# A nanobody against a helical face of a Bradyrhizobium DNA methyltransferase

This site asks a binder to cover exposed hydrocarbon and aromatic side chains while also satisfying the acids and amides among them, which are costly to pull out of water without a partner. The surface is mostly helical and belongs to a sequence from an adenine-specific, site-specific DNA-methyltransferase of Bradyrhizobium. All structures and binding outcomes here are computational predictions, and none has been measured.

Target sequence: MTNTDLIEQSFAIAWSVLERTGELGEPNWSANFLLDEIIERFRCGERRRLVLSNYAIDAYRRQPIKLVS

Starting nanobody: QVKLEESGGGLVQAGRSLRLSCAASEHTSDIIVMGWFRQAPGKERESVAVILTRNDGTSYADSVKGRFTISRDNAKKTLYLQMNSLKPEDTAVYYCAARSLENPYTPSWGQGTQVTVSS

Backbone model:
Amino acid sequence: MTNTDLIEQSFAIAWSVLERTGELGEPNWSANFLLDEIIERFRCGERRRLVLSNYAIDAYRRQPIKLVS
Amino acid sequence: QVKLEESGGGLVQAGRSLRLSCAASEHTSDIIVMGWFRQAPGKERESVAVILTRNDGTSYADSVKGRFTISRDNAKKTLYLQMNSLKPEDTAVYYCAARSLENPYTPSWGQGTQVTVSS
């Protein structure tokens, strides 16, 4: 299992949760935001998949700009 | 750097269909998300659809839901956009985009393909 696999798996979990709850806004912005958050936390040393995905979900839910287009 | 090449655009009558293709080459193993954007003359570029490469999860702009379908062929590393029930307001240059872990902050873009929908 590679570091790429961990980031992809964490992103897929975060995306799936937000999609199922109807929270996803603009799709390319949303994908880029979640990836940026996961990669940043990964660079800070986090290696637990569910911790990475939950961090990204929590950060996404705090963003007021997803209420615009 | 991922290289992207769009094709399949053209002139089509309203109510008809088109299928766009985007071939990805070089460094494709690290692509984690792909998407389609479009830009009409005098307007800002807007997102149309996105697909995740790991689980094929998709999301669409409200303006195209139910009419457009994003998909991909994993073996050929090709992204598709099936555009049904086309309207004149779908007229735009359509761009393919891919995000990879090689350049996580800079997505790769194709050159664009023109779609013109006549009434």

Numbering is sequential along each chain and follows no antibody scheme. Every swap is in the binder and is made on the running best, initially the starting nanobody.

## Round 1: R99F

R99F, in CDR3, reduces predicted binding. The binder's Arg99 forms a salt bridge with target Asp36, hydrogen-bonds to Asn32 and rests against Leu35. Phenylalanine could supply only the nonpolar contact, which may be why the variant cannot be placed reliably.

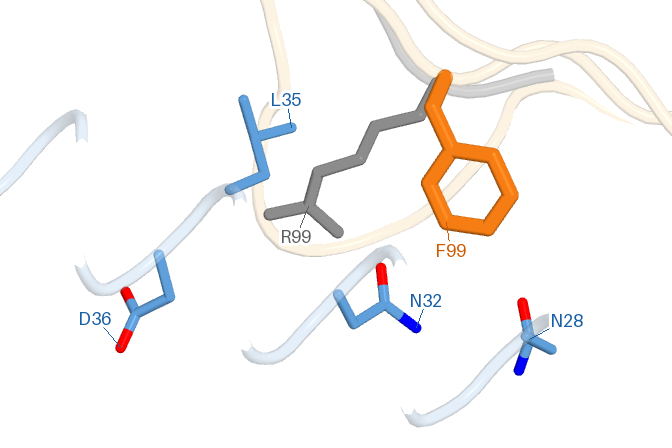
R99F near target Asn32, Leu35 and Asp36, with the old side chain gray, the new one orange and target residues blue. Here and below, any dashes link polar atoms that lie close in one sampled model; some don't hold up in repeat predictions, and the text doesn't count them.

## Round 2: L52Y

With L52Y in CDR2, the modelled interface deteriorates. The binder's Leu52 nestles against target Phe11 and Trp15, whereas the tyrosine variant has no dependable pose. A longer, rigid ring with a hydroxyl may fit this hydrophobic patch poorly.

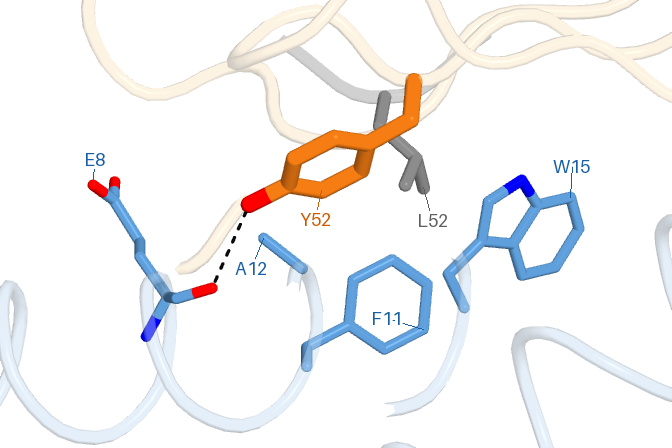
L52Y beside target Phe11, Ala12 and Trp15.

## Round 3: D30A, L52Q, T58D

Together, D30A in CDR1 and L52Q and T58D in CDR2 score below the running best. The binder's Asp30 only grazes target Thr4 and Glu8, and its Thr58 grazes Trp15 and Glu19. The variant's placement is uncertain. An amide against the aromatic patch or a new acid near Glu19 could be responsible, but neither is isolated.

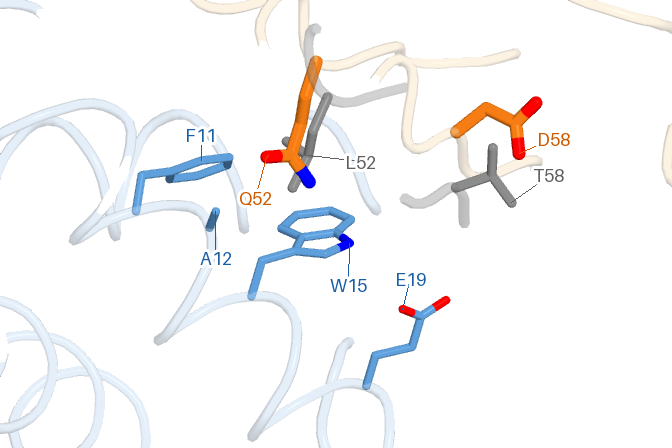
L52Q and T58D with target Phe11, Trp15 and Glu19.

## Round 4: D30Q, R54N, R99L

Predicted binding is reduced by D30Q, R54N and R99L, one swap in each CDR. The binder's Arg54 pairs with target Glu8 and its Arg99 with Asp36, and neither neutral replacement can form a salt bridge. No trustworthy pose emerges, and the blame cannot be divided among the swaps.

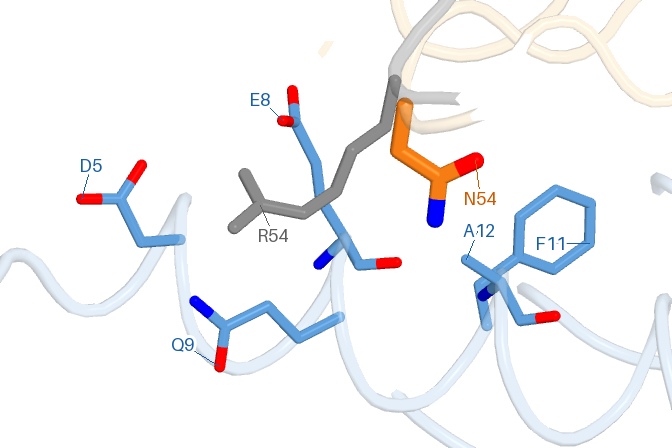
R54N, overlaid on the earlier design's pose, near target Asp5, Glu8 and Gln9.

## Round 5: I32V, R99Y, Y105P

I32V in CDR1, with R99Y and Y105P in CDR3, is expected to hurt. The binder's Ile32 contacts target Glu8 and Leu35, while its Tyr105 skims the helix from Asp36 to Arg43. Valine shortens the first, proline constrains the backbone at the second, and position 99 loses its charge again. Any of these could underlie the unresolved binding mode.

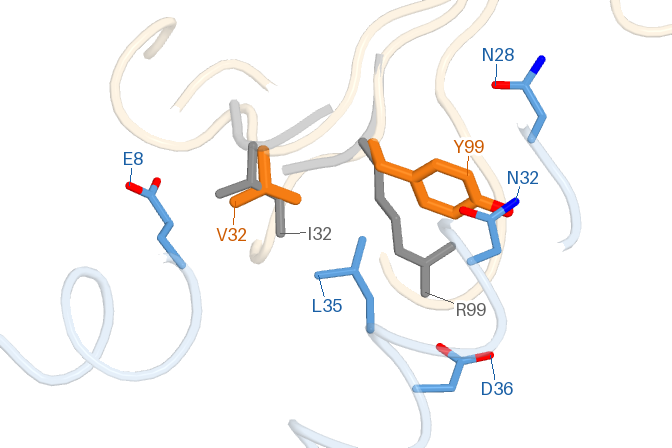
R99Y and I32V, overlaid on the earlier pose, with target Glu8, Asn32, Leu35 and Asp36.

## Round 6: D30T, I32M, S59V

The combination of D30T and I32M in CDR1 with S59V in CDR2 scores below the running best, which remains the starting nanobody. Methionine replaces a branched side chain against target Leu35 with a flexible one, and valine removes a hydroxyl beside target Trp15. With no reliable pose, the cause stays open.

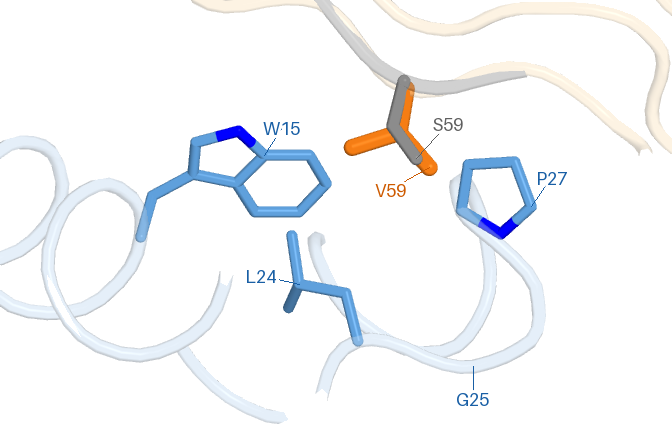
S59V, overlaid on the earlier pose, near target Trp15, Leu24, Gly25 and Pro27.

## Round 7: P107W

With P107W in CDR3, the modelled interface improves greatly. The binder's Pro107 has no consistent contact, but tryptophan hydrogen-bonds to target Asn28 and Asn32. Its reach and indole NH plausibly suit these amides.

Elsewhere, binder Arg54 now touches target Ala12, and binder Asn55 bonds to that residue's backbone. Framework Ser47 gives up its packing with target Glu26 and a hydrogen bond to Asn28. This variant becomes the running best.

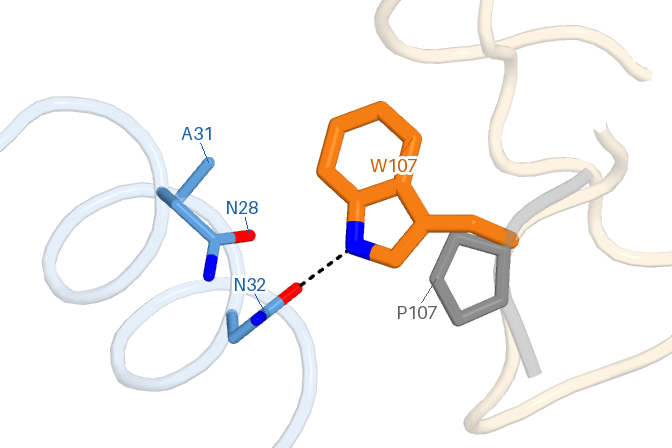
P107W beside target Asn28, Ala31 and Asn32.

## Round 8: S59Q

S59Q, in CDR2, sharply reduces predicted binding. Glutamine keeps serine's contacts with target Trp15 and Pro27 and adds hydrogen bonds to the backbone of Leu24 and Gly25, while binder Asn55 loses its bond to target Ala12. That trade does not readily explain so large a drop.

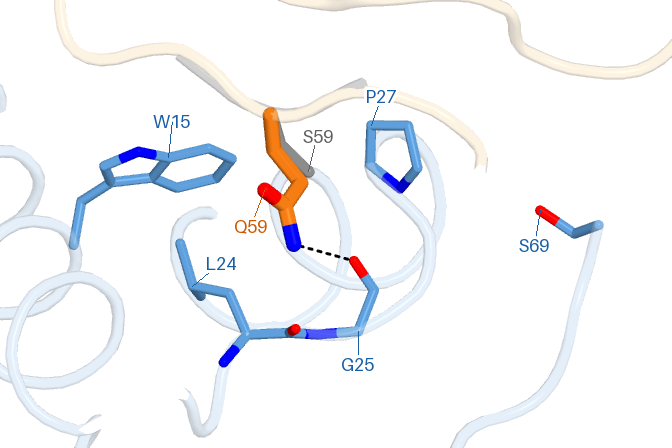
S59Q with target Trp15, Leu24, Gly25 and Pro27.

## Round 9: T53G

The CDR2 swap T53G scores far below the running best. The binder's Thr53 hydrogen-bonds to target Glu8. Glycine removes the hydroxyl and loosens the backbone, either of which might account for the lack of a convincing pose.

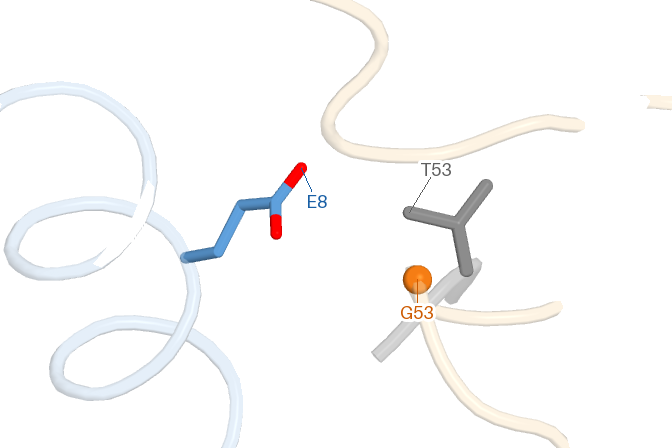
T53G next to target Glu8.

## Round 10: G57A

G57A, also in CDR2, is expected to hurt badly. The binder's Gly57 only brushes target Trp15 and Glu19, so its contacts offer little explanation for the variant's uncertain placement. The loop may need glycine's backbone freedom, or lack room for a methyl group.

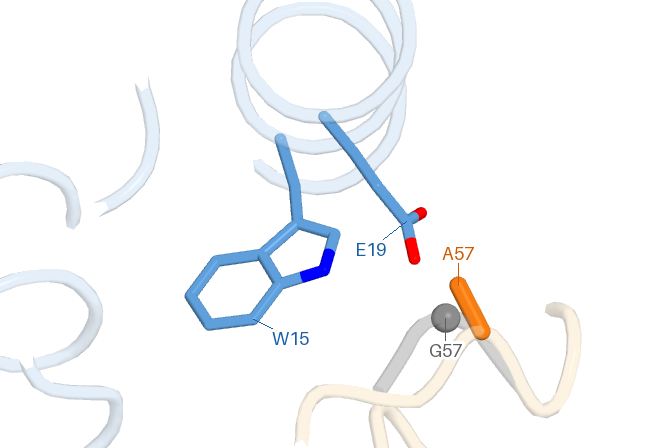
G57A near target Trp15 and Glu19.

## Round 11: S59D

With S59D, the modelled interface deteriorates markedly. The binder's Ser59 lies against target Trp15 and Pro27, and the aspartate variant finds no settled position. A carboxylate may be a poor match for these rings and the nearby backbone carbonyls.

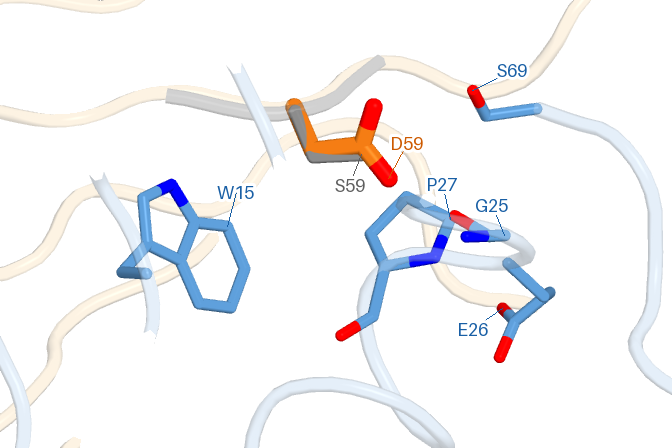
S59D, overlaid on the earlier pose, with target Trp15, Gly25, Glu26 and Pro27.

## Round 12: L52F

Predicted binding is greatly reduced by L52F. The binder's Leu52 fits among target Phe11, Ala12 and Trp15, but phenylalanine, like tyrosine, yields no dependable pose. Since this ring has no hydroxyl, hydrophobicity alone seems insufficient, and leucine's size and shape probably matter.

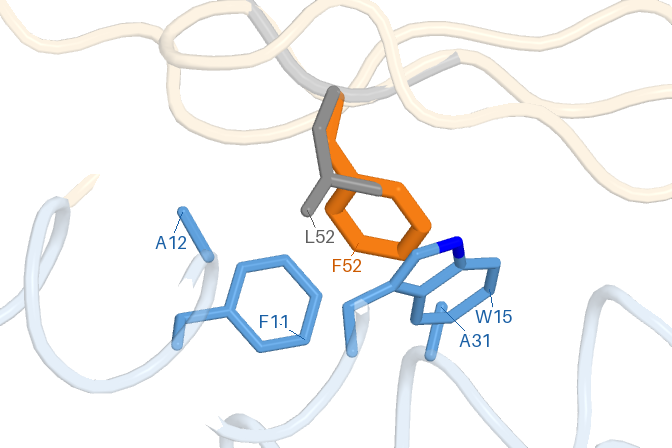
L52F, overlaid on the earlier pose, among target Phe11, Ala12 and Trp15.

## Round 13: N55Q, R99Y, Y105F

N55Q in CDR2, with R99Y and Y105F in CDR3, scores far below the running best. The swaps lengthen the residue bonded to target Ala12, remove the charge facing Asp36, and delete the hydroxyl from a tyrosine now bonded to Glu40 and Arg43. The complex cannot be modelled with confidence, and the effects cannot be separated.

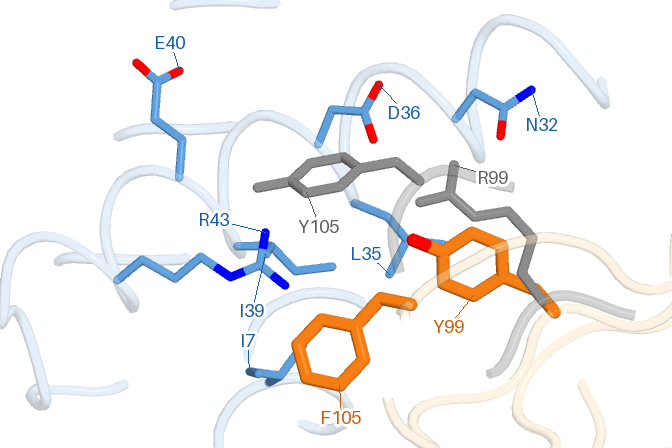
R99Y and Y105F with target Asn32, Asp36, Glu40 and Arg43.

## Round 14: R54A

R54A, in CDR2, greatly improves predicted binding. The binder's Arg54 lies along target Glu8, Gln9 and Ala12, though its initial salt bridge is no longer evident. Alanine only brushes Glu8 and Ala12, and binder Val33 gains contact with target Phe11. Shedding a long, flexible side chain may let the neighbouring loops seat better. The swap joins P107W in the running best.

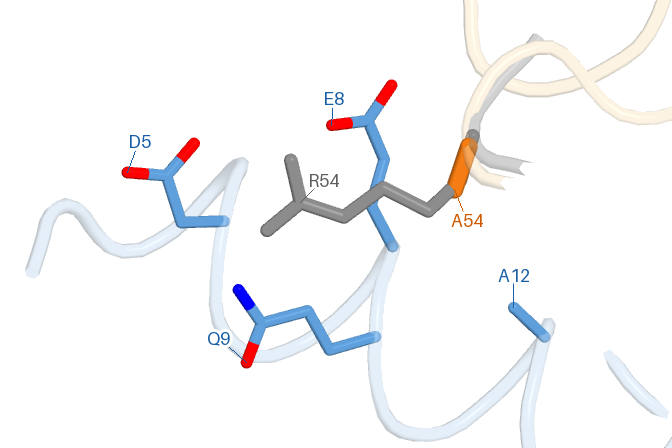
R54A near target Asp5, Glu8, Gln9 and Ala12.

## Round 15: S59Q, L101F, Y105D

With S59Q in CDR2 and L101F and Y105D in CDR3, the modelled interface improves. Where serine now bonds to the backbone of target Gly25, glutamine reaches that of Leu24 too. Binder Phe101 keeps leucine's contacts with target Thr4 and Ile7, trading Ile39 for Asn3 and Phe42. Binder Asp105 gives up tyrosine's contact with target Ile39 but turns a hydrogen bond to Arg43 into a salt bridge.

In CDR1, Asp30 gains a hydrogen bond to target Thr4 and Ile32 reaches target Ile7, while CDR2's Thr58 loses a backbone bond to target Trp15. All three swaps are carried forward, with none individually credited. S59Q alone hurt in round 8, so its effect may depend on context, or its companions may outweigh it.

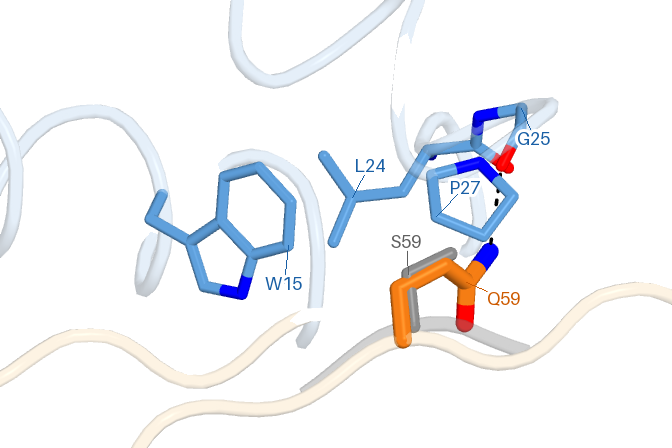
S59Q beside target Trp15, Leu24, Gly25 and Pro27.

## Round 16: W107F

W107F, in CDR3, is expected to hurt considerably. Phenylalanine has no ring NH and merely grazes target Asn28 and Asn32, where tryptophan forms hydrogen bonds. CDR1 also loses contacts with target Thr4, Ile7 and Phe11, suggesting that the indole helps position the whole binder.

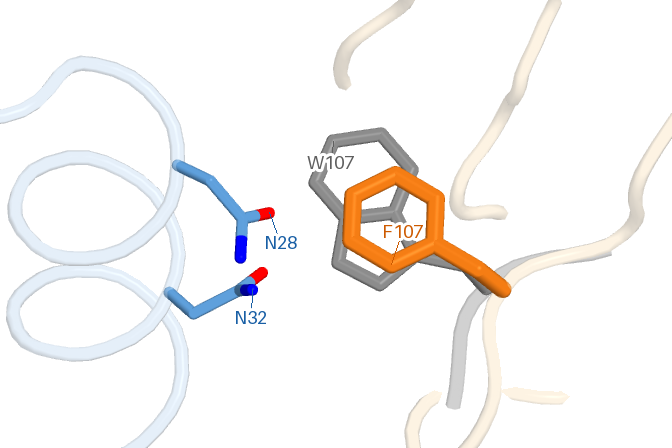
W107F next to target Asn28 and Asn32.

## Round 17: I31L

I31L, in CDR1, leaves predicted binding essentially unchanged. Either isomer has only glancing contact with target Glu8, consistent with a peripheral position. Binder Thr58 regains its bond to target Trp15, while binder Ile32 loses target Ile7 and binder Thr53 loses its bond to Glu8. The running best keeps Ile31.

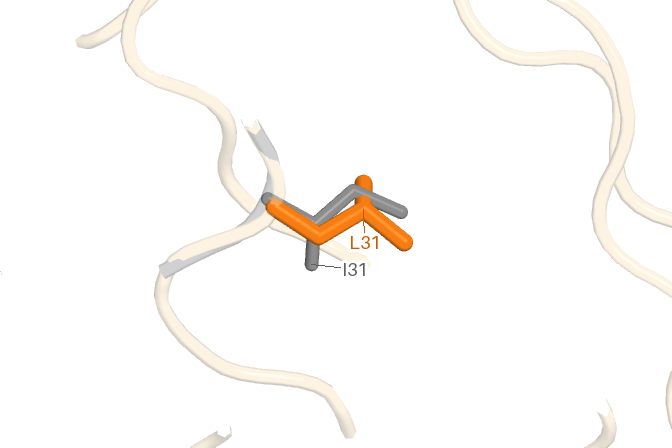
I31L, with no target residue close enough to be drawn.

## Round 18: A54R, Q59S, W107P

Restoring starting residues through A54R, Q59S and W107P scores far below the running best. Binder Arg54 forms salt bridges with target Asp5 and Glu8, but Ser59 lacks glutamine's bonds to the target loop, and Pro107 lacks tryptophan's to Asn28 and Asn32. The binder's Ser47, Val50 and Arg99 gain contacts around those asparagines, while its Asp30, Ile32 and Asn55 lose others. The drop agrees with rounds 7 and 14, though it says nothing separate about position 59.

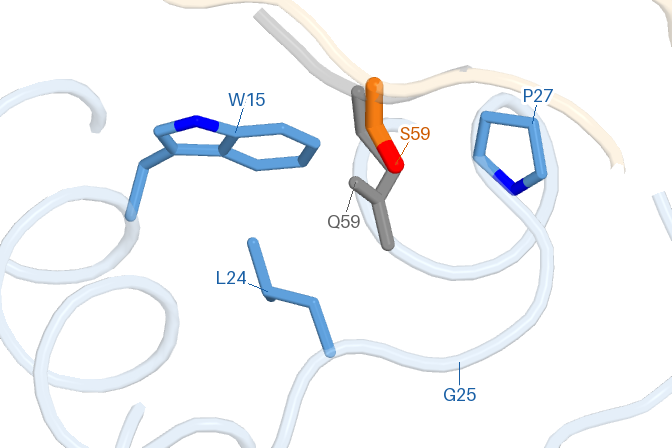
Q59S with target Trp15, Leu24, Gly25 and Pro27.

## Round 19: I32F, Q59E, R99M

With I32F, Q59E and R99M, spread over the three CDRs, the modelled interface deteriorates severely and no credible pose remains. Phenylalanine may crowd the space that isoleucine fills among target Ile7, Glu8, Phe11 and Leu35. Glutamate cannot donate glutamine's hydrogen bonds to the target backbone, and methionine cannot pair with target Asp36. Their individual costs are unknown.

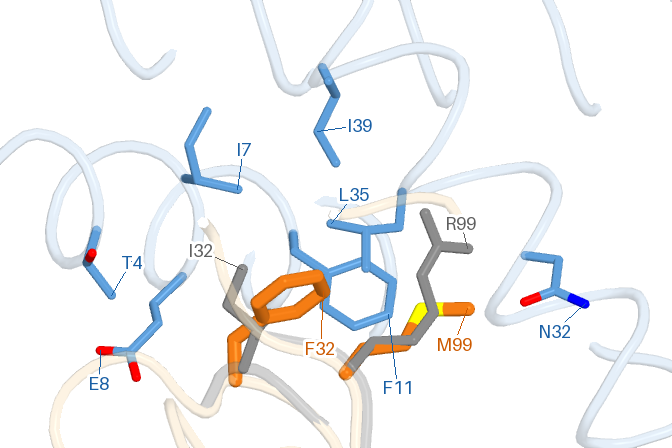
I32F and R99M, overlaid on the earlier pose, with target Ile7, Phe11, Asn32 and Leu35.

## The overall best

The design from round 15 is the overall best, carrying R54A, S59Q, L101F, Y105D and P107W. Its interface is predicted with confidence and scores far above the starting one.

Final nanobody: QVKLEESGGGLVQAGRSLRLSCAASEHTSDIIVMGWFRQAPGKERESVAVILTANDGTQYADSVKGRFTISRDNAKKTLYLQMNSLKPEDTAVYYCAARSFENPDTWSWGQGTQVTVSS

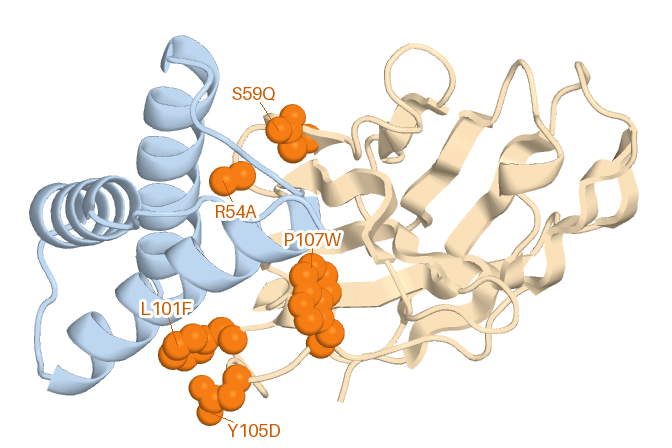
The whole final complex, with the target pale blue, the binder pale orange and side chains that differ from the start as orange spheres.

## What this target wants

The predictions favor a compact hydrophobic centre bordered by well-placed polar partners. Binder Leu52 covers target Phe11, Ala12 and Trp15, supported by Ile32, Val33 and Val50. Binder Trp107 hydrogen-bonds to target Asn28 and Asn32, and binder Arg99 serves target Asn32 and Asp36. Every variant replacing Leu52 or Arg99 scores lower, although many carry other swaps.

In CDR2, the predictions favor threonine at 53 for target Glu8, glycine at 57, and alanine over arginine at 54, even with acids nearby. Support is weaker for three binder residues that help only as a tested group: Gln59 against the target's Leu24–Gly25 loop, Phe101 against Ile7 and Phe42, and Asp105 opposite Arg43.

The models argue against aromatic rings at binder position 52, uncharged residues at 99, acids at 59, and phenylalanine or proline at 107. They also caution against trusting an added hydrogen bond or salt bridge without checking how the rest of the interface responds.